# Antibody Fv design against the Flavobacterium molybdopterin synthase sulfur carrier subunit

Target sequence: MTIQIFGNLNDVVNKPFAVTYPVSVGAFKAILLQHFPELRSMSFQIAIDRQMNEDETLLLTENNEIALLPPFSGG

Starting Fv, with heavy chain (HC) and light chain (LC) each numbered sequentially: VH: EVQLVESGGGLVQPGRSLRLSCAASGFTGDKTYMHWVRQVPGKGLEWVSGIDVDLGIVGYVKSVKGRFTISRDNAKNSLYLQMNSLRAEDTALYYCVKVDLDEDTGRMSASWGQGTLVTVSS VL: DIQMTQSPSTLSASVGDRVTITCRASQSVFDELAWYQQKPGKAPKFLIYKASNLDRGTPSRFSGSGDGTEFSLTISSLQPDDFATYYCLESYSSENTFGQGTKVEIK

A model of the two together, with the target as the first chain:
């Protein structure tokens, strides 16, 4: 299972970090912010299985495709 | 100059399906996003769906999730919106929008088509 | 969901006036905010990206400011071409959200 990091987020999320599954999206975000505090001042989104997700209660497993990316730009 | 031409709108009964198309041409930046935005005549704008063209990652407004599917045909340089289980509240002018980001300079541009009208009525 | 609220809903002004439109987000959208102009029967026109950057075709009398939850669009000296409806758009969230619009009318 691979967590993919896109765009300028690679400058911050630049080392491995451990995640134990299953984990909610909300808890996953908390782990990220603990390891990479600079993310608190950056705009980013999480996509699960190639779809943008804002449901923090969604439960992630090792079978999910997880991506961190800059937000969609509508302008 | 980016040009976008939407098609596929029309009058349909509730519960039916339509497929919207958007043919794109012209210059593109390093990073491209495409969107469908709708507008009820005389009302405001509502974002419906978007796609990160490079990554194939999609998003939807809650009211259409599970009913609408955004997709892109790279060979035809076309954007689609498959609209299933249409409801009266889906009646609107549907715009195709292309957003280009120059990752080196941070400059953005956005281009809109003129829209295709979808009317969902008994 | 992020709610975007524009103020005022309608604004009456004369040519030459300084006009300010505000947009408030229900939670921080950082600087991920754009402004669009729309005239009747036309597609929206892109004005400002990332809260304060003018699109290439946007006249210099337009300026944008703000970050977080409070944003504004200012027209320093209103011209006849500027009577239109203006929309803010946040693109921070996965569902991008337009404000309800502000119509700028001739007084």
């Amino acid at each position: 299972m691979t967590i993919q990091i896109f765009g300028n987020l690679n400058d911050v999320v630049n080392k491995p970090f451990a995640v134990t599954y299953p984990v909610s999206v909300g808890a996953f975000k908390a782990i990220l912010l603990q390891h990479f505090p600079e993310l608190r001042s950056m705009s980013f989104q999480i996509a699960i299985d190639r779809q943008m997700n804002e449901d923090e209660t969604l439960l992630l497993t090792e079978n999910n495709e997880i991506a961190l990316l800059p937000p969609f730009s509508g302008g | 100059e980016v040009q976008l031409v939407e098609s596929g709108g029309g009058l349909v009964q509730p519960g039916r399906s339509l497929r919207l198309s958007c043919a794109a041409s012209g210059f593109t930046g390093d990073k491209t996003y495409m969107h469908w935005v709708r507008q009820v005549p005389g009302k405001g704008l509502e974002w419906v769906s978007g796609i990160d063209v490079d990554l194939g990652i999609v998003g939807y407004v809650k009211s259409v999730k599970g009913r609408f599917t955004i997709s892109r045909d790279n060979a035809k340089n076309s954007l689609y919106l498959q609209m299933n289980s249409l409801r009266a509240e889906d009646t609107a002018l549907y715009y195709c929008v292309k957003v280009d980001l120059d990752e080196d300079t941070g400059r953005m541009s956005a281009s809109w088509g003129q829209g295709t009208l979808v009317t969902v009525s008994s | 969901d992020i709610q975007m609220t524009q103020s005022p809903s309608t604004l009456s002004a004369s040519v030459g006036d300084r006009v300010t439109i505000t947009c408030r987000a229900s939670q921080s959208v950082f600087d991920e905010l754009a402004w669009y102009q729309q005239k009747p029967g036309k597609a929206p026109k892109f004005l400002i990206y990332k809260a304060s950057n003018l699109d290439r075709g946007t006249p210099s009398r337009f300026s944008g400011s703000g970050d977080g939850t409070e944003f504004s669009l200012t027209i320093s000296s209103l011209q006849p071409d500027d009577f239109a409806t203006y929309y803010c758009l946040e693109s921070y969230s996965s569902e991008n959200t337009f404000g309800q619009g502000t119509k700028v009318e001739i007084k």

All structures and effects on binding here are a prediction model's estimates, and none has been measured.

## 1. HC L55->Y

The CDR-H2 mutant HC L55->Y ranks about level with the parent, which stays in place. Leucine lies against target F6 and hydrogen-bonds to target R50 through its backbone. Tyrosine keeps these interactions and adds a hydrogen bond to the backbone of target G7. The larger ring appears to fit, but the added bond brings no clear benefit.

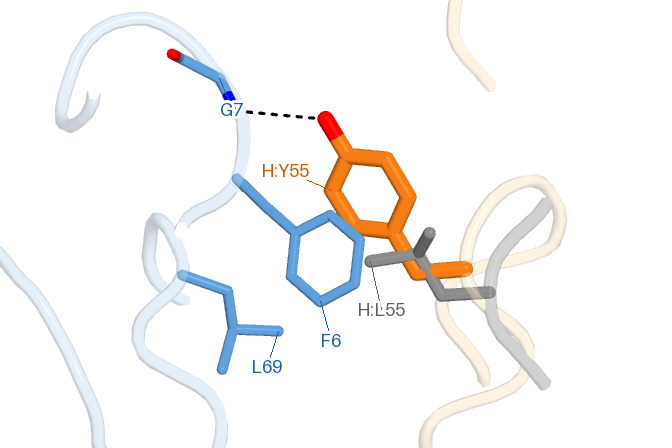
HC L55->Y near target F6, G7 and L69, with the old side chain gray, the new one orange and target residues blue. Each close-up shows one of several predicted models, with close polar atoms joined by dashes; the text goes by what most predictions agree on, which may be fewer bonds.

## 2. LC N96->L

LC N96->L, in CDR-L3, ranks higher and becomes the parent. Asparagine only grazes target F72 and G74, whereas leucine settles against F72. A nonpolar side chain is probably a better neighbor for that phenyl ring than an amide. The target's last residue, G75, also gains a contact with LC Y49 and a backbone hydrogen bond with LC K50.

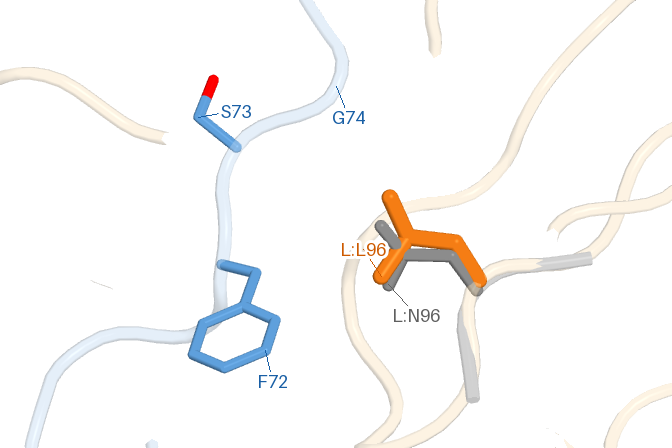
LC N96->L beside target F72, S73 and G74.

## 3. LC L89->E

With LC L89->E in CDR-L3, the design ranks lower, so leucine stays. Either side chain touches target G74, but glutamate brings a charge to a glycine that cannot offer a countercharge. The cost of burying it is a plausible explanation. LC Y36 gains contact with target G75, while HC D52 and HC I57 lose target F72 and HC V99 loses G74.

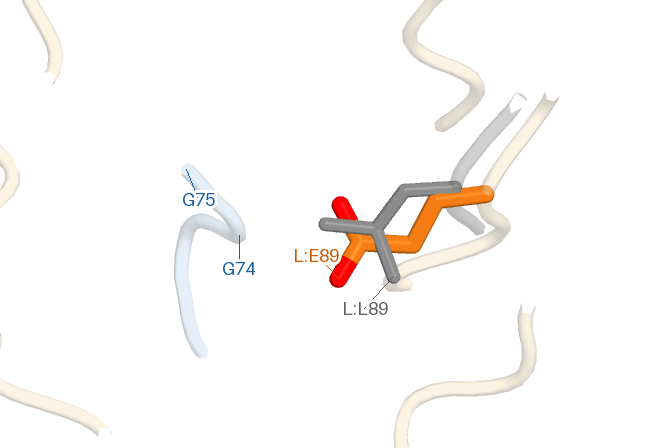
LC L89->E with target G74 and G75.

## 4. LC S91->R

The CDR-L3 mutation LC S91->R ranks far lower and is dropped. Serine sits against target S73, and arginine extends that contact to target F72. Meanwhile HC D52 and HC I57 come away from F72, and LC Y49 from target G75. The long, positive side chain probably crowds the target's C-terminal tail, and a new backbone hydrogen bond from LC S94 to target Q45 does not compensate.

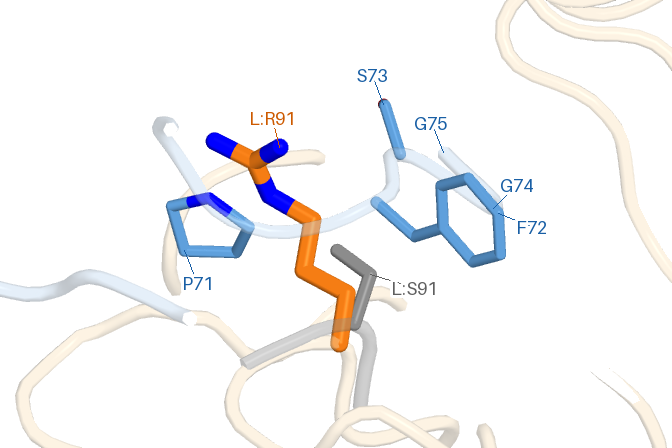
LC S91->R alongside target P71 through G75.

## 5. LC L96->A

Shortening this CDR-L3 side chain with LC L96->A gives a lower rank, and the parent keeps leucine. Alanine makes no consistent contact with the target, and HC W47 also loses its contact with target F72. A methyl group seems too short to complete the nonpolar surface around the ring.

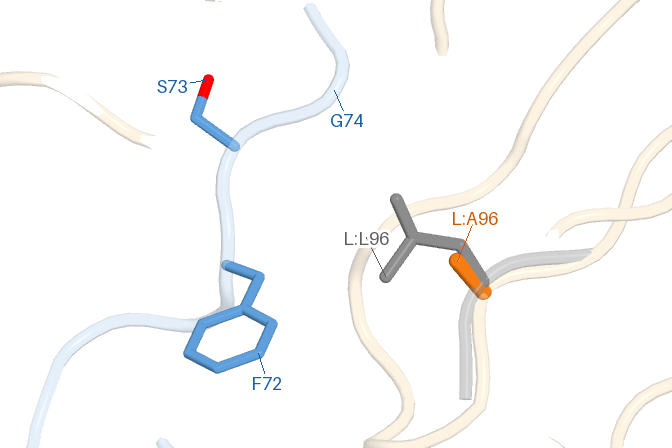
LC L96->A near target F72, S73 and G74.

## 6. LC Y92->E

LC Y92->E, also in CDR-L3, ranks higher and is carried forward with LC L96. Tyrosine rests on target S43, and its backbone hydrogen-bonds to target Q45. Glutamate preserves this arrangement and adds a hydrogen bond to S43, replacing the one made by LC E32. LC S91 also gains a hydrogen bond to the backbone of target F72. The gain may reflect an acceptor better placed for the serine hydroxyl.

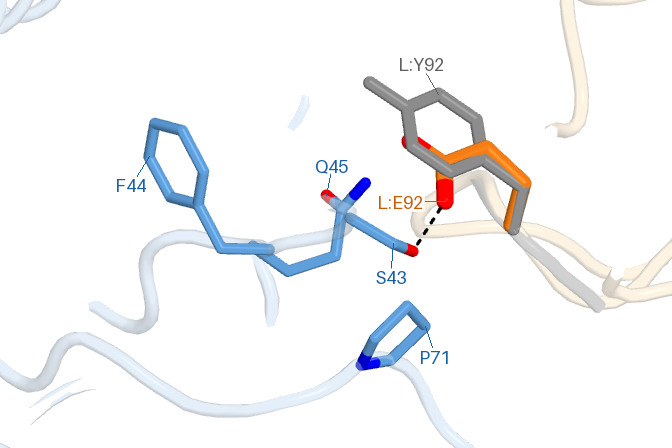
LC Y92->E with target S43, F44, Q45 and P71.

## 7. HC L55->A

The rank hardly moves with HC L55->A in CDR-H2, and the parent is unchanged. Alanine still reaches target F6. Elsewhere, HC I57 picks up target Q51 and HC K62 forms a salt bridge with target E54. Since alanine, leucine and tyrosine all fare similarly, side-chain size appears to matter little here.

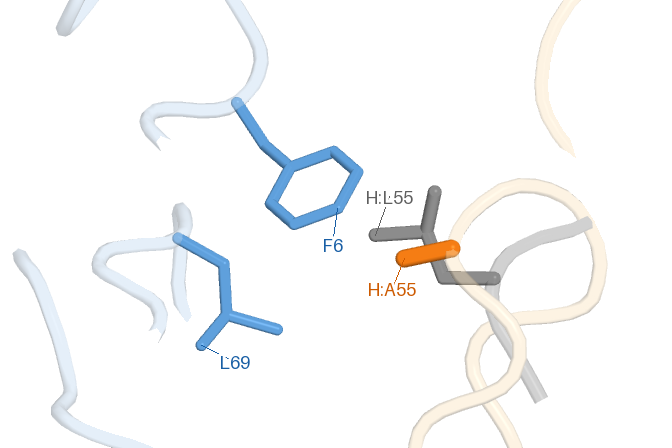
HC L55->A near target F6 and L69.

## 8. HC Y33->K

In CDR-H1, HC Y33->K ranks far lower and is discarded. Tyrosine covers target F72 and S73, while lysine reaches only F72. HC D52 loses its contact with F72, and LC S91 its hydrogen bond to that residue's backbone. A flexible, charged chain is likely a poor substitute for a broad aromatic face against this uncharged stretch.

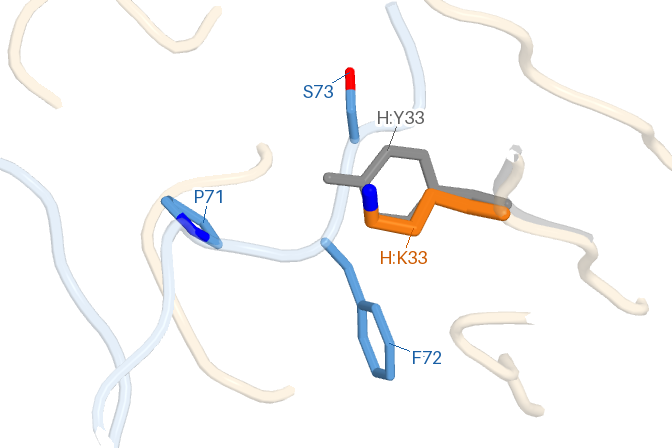
HC Y33->K beside target P71, F72 and S73.

## 9. HC I57->A

HC I57->A, in CDR-H2, ranks far below the parent, which retains isoleucine. That branched side chain nestles among target A47, R50, M52, L69 and F72, all of which alanine merely brushes. HC L55 gains contact with L69, but HC Y60 loses target Q51. The mutation probably leaves a largely nonpolar patch unfilled.

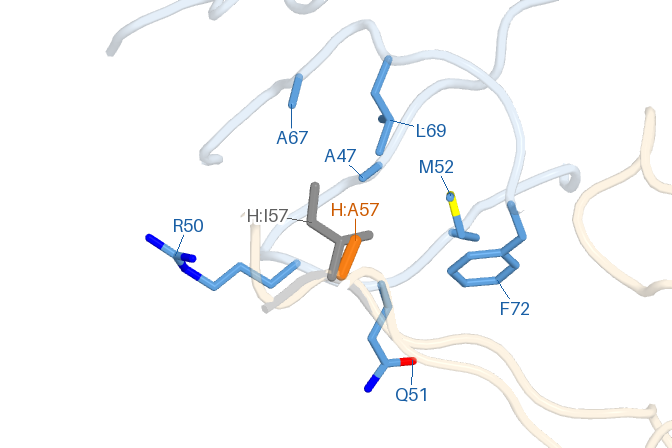
HC I57->A among target A47, R50, Q51, M52, A67, L69 and F72.

## 10. LC S91->D

LC S91->D in CDR-L3 ties roughly with the parent, so serine remains. Aspartate keeps the contact with target S73 and hydrogen-bonds to the backbone of target G74, where serine bonds to that of F72. HC W47 loses target F72, and LC Y49 and LC K50 lose target G75, without an evident penalty. Set against the arginine result, this suggests that the site accepts short polar side chains.

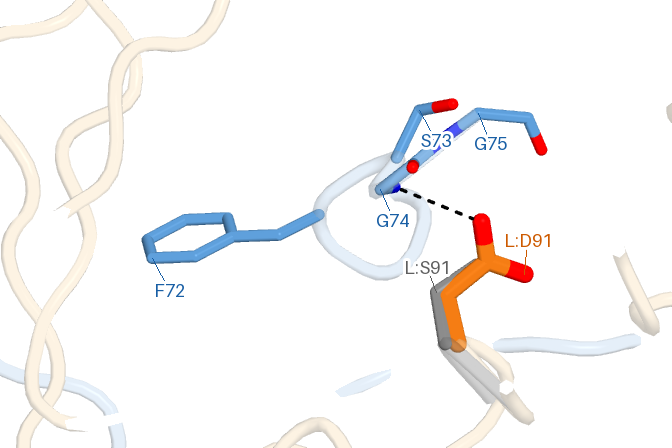
LC S91->D alongside target F72 through G75.

## 11. LC L96->Y

Placing a ring in CDR-L3 with LC L96->Y ranks far lower, and the mutant is set aside. Tyrosine touches target F72 as leucine does and also hydrogen-bonds to its backbone. However, HC W47 and LC S91 lose their interactions with F72, and LC Y49 loses target G75. The ring may be too bulky, displacing other partners of the tail. New contacts from LC E32 to target S43 and LC S93 to target Q45 do not rescue it.

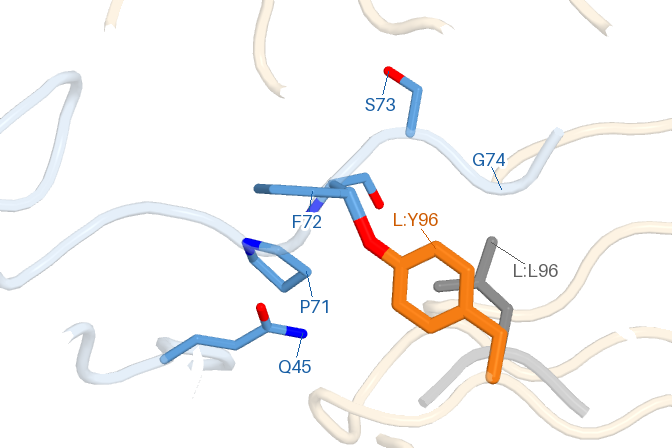
LC L96->Y with target Q45 and P71 through G74.

## 12. HC G50->P

The CDR-H2 mutant HC G50->P ranks far lower and is not kept. Glycine scarcely meets target F72. Proline presses against it, but HC H35 and HC W47 lose the ring and LC Y49 loses target G75. Proline may take up space that F72 needs, or strain the local backbone, since it is much more restricted than glycine and has no amide hydrogen.

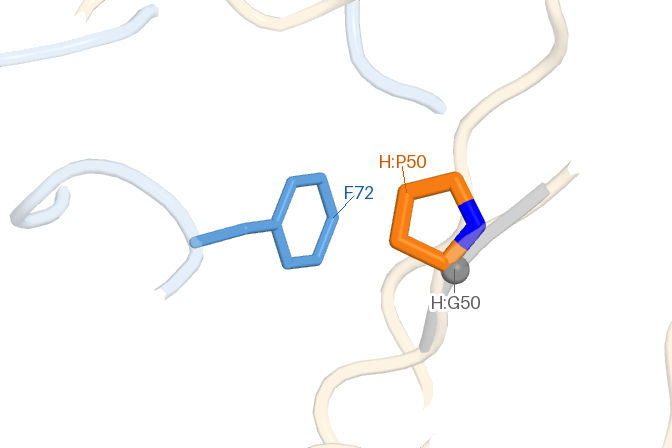
HC G50->P next to target F72.

## 13. LC Y49->V

A framework mutation, LC Y49->V, ranks lower, leaving tyrosine in the parent. Valine still touches target G75, but neighboring LC K50 loses its backbone hydrogen bond to that residue. HC H35 and LC S91 also lose interactions with target F72. The larger ring may help seat the end of the tail, although the direct contact alone does not explain the difference.

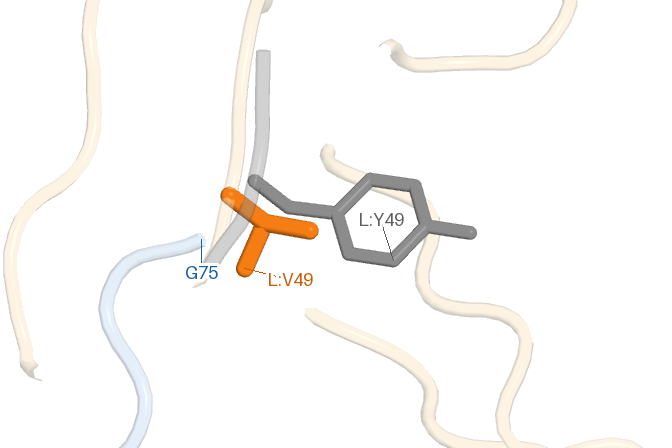
LC Y49->V next to target G75.

## 14. LC L96->T

LC L96->T in CDR-L3 also ranks lower and is rejected. Threonine makes only a glancing contact with target F72. HC W47 loses the ring too, and LC Y49 and LC K50 lose target G75. Leucine outranks asparagine, alanine, threonine and tyrosine here, which points to a need for a medium-sized nonpolar side chain.

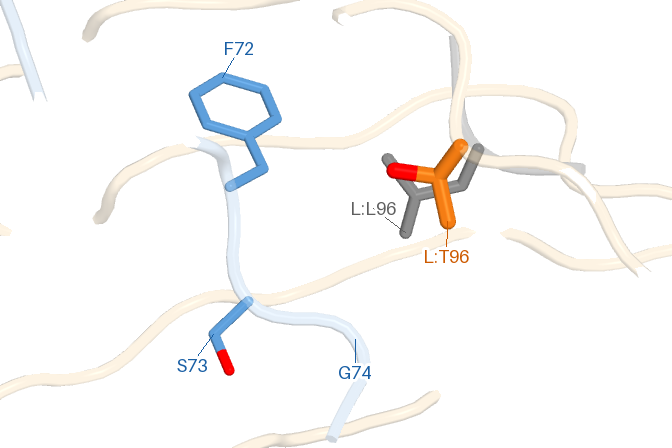
LC L96->T near target F72, S73 and G74.

## 15. LC E32->R

Reversing a CDR-L1 charge with LC E32->R ranks higher, and this mutant becomes the parent. In the outgoing parent, glutamate has little contact with target S43, whose hydrogen bond has passed to LC E92. Arginine lies against target P71 and hydrogen-bonds to the backbone of P71 and F72. Its length and guanidinium donors likely suit backbone carbonyls, which a carboxylate cannot satisfy. LC S91 gives up its bond to F72, and HC L55 gains contact with target L69.

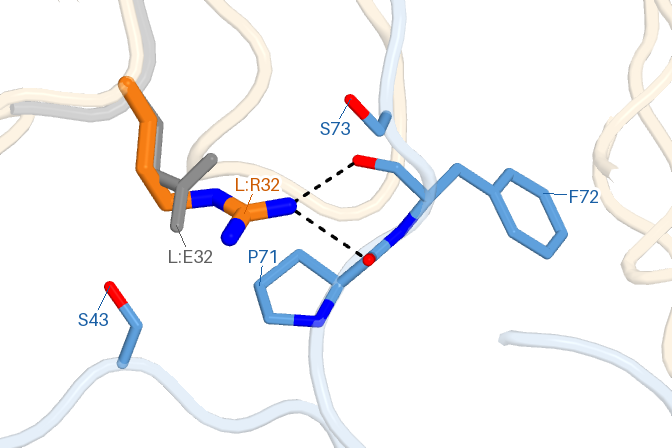
LC E32->R with target S43, P71, F72 and S73.

## 16. LC E92->I

The CDR-L3 mutant LC E92->I ranks lower, so glutamate is retained. Isoleucine keeps the contact with target S43 and the backbone hydrogen bond to target Q45, but its side chain cannot hydrogen-bond to S43. No other contacts change. Tyrosine also lacks that bond and ranks below glutamate, which supports the inference that the bond is useful.

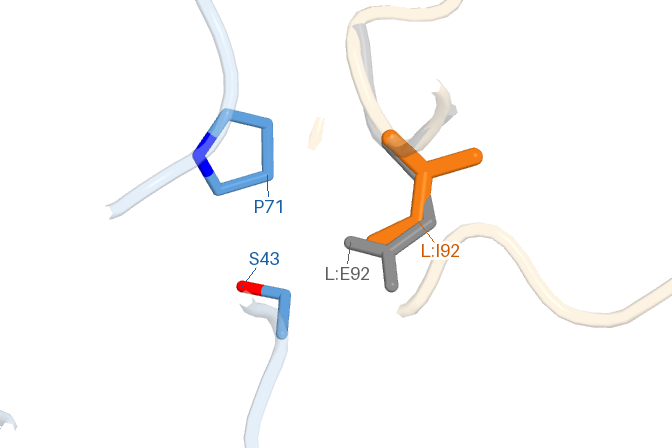
LC E92->I near target S43 and P71.

## Final design

The best design carries LC N96->L + LC Y92->E + LC E32->R. It ranks far higher than the starting Fv, and its interface is predicted with confidence.

Final sequence: VH: EVQLVESGGGLVQPGRSLRLSCAASGFTGDKTYMHWVRQVPGKGLEWVSGIDVDLGIVGYVKSVKGRFTISRDNAKNSLYLQMNSLRAEDTALYYCVKVDLDEDTGRMSASWGQGTLVTVSS VL: DIQMTQSPSTLSASVGDRVTITCRASQSVFDRLAWYQQKPGKAPKFLIYKASNLDRGTPSRFSGSGDGTEFSLTISSLQPDDFATYYCLESESSELTFGQGTKVEIK

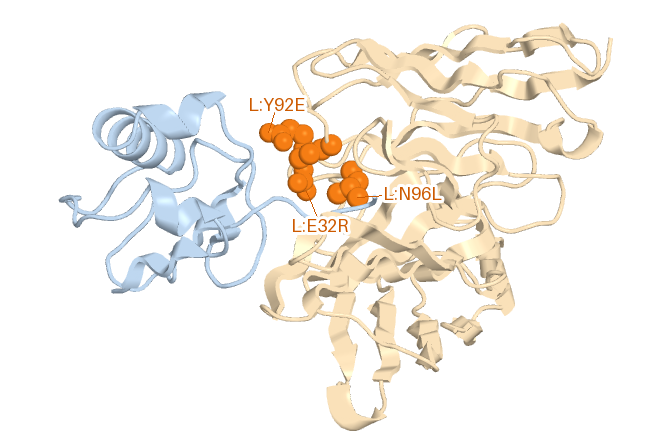
The whole final complex, with the target pale blue, the binder pale orange and side chains that differ from the start as orange spheres.

## What the target wants from a binder

The predictions favor a close fit around the target's tail, P71 to G75. Target F72 is best served by an aromatic ring at HC 33 and a medium-sized aliphatic side chain at LC 96, alongside HC W47, with glycine preferred to proline at HC 50. The tail's backbone favors polar partners, namely a long donor such as arginine at LC 32 and a short residue such as serine or aspartate at LC 91. The terminal glycines favor leucine at LC 89 and tyrosine at LC 49.

Away from the tail, the target patch around A47, M52 and L69 favors a substantial hydrophobic side chain at HC 57, and target S43 an acceptor such as glutamate at LC 92. HC 55 tolerates both small and large residues.

The predictions disfavor shrinking HC 57, LC 96 or LC 49, placing glutamate at LC 89 or lysine at HC 33, and adding bulk at LC 91, LC 96 or HC 50. In those bulkier mutants, a new contact with target F72 comes at the expense of its existing partners.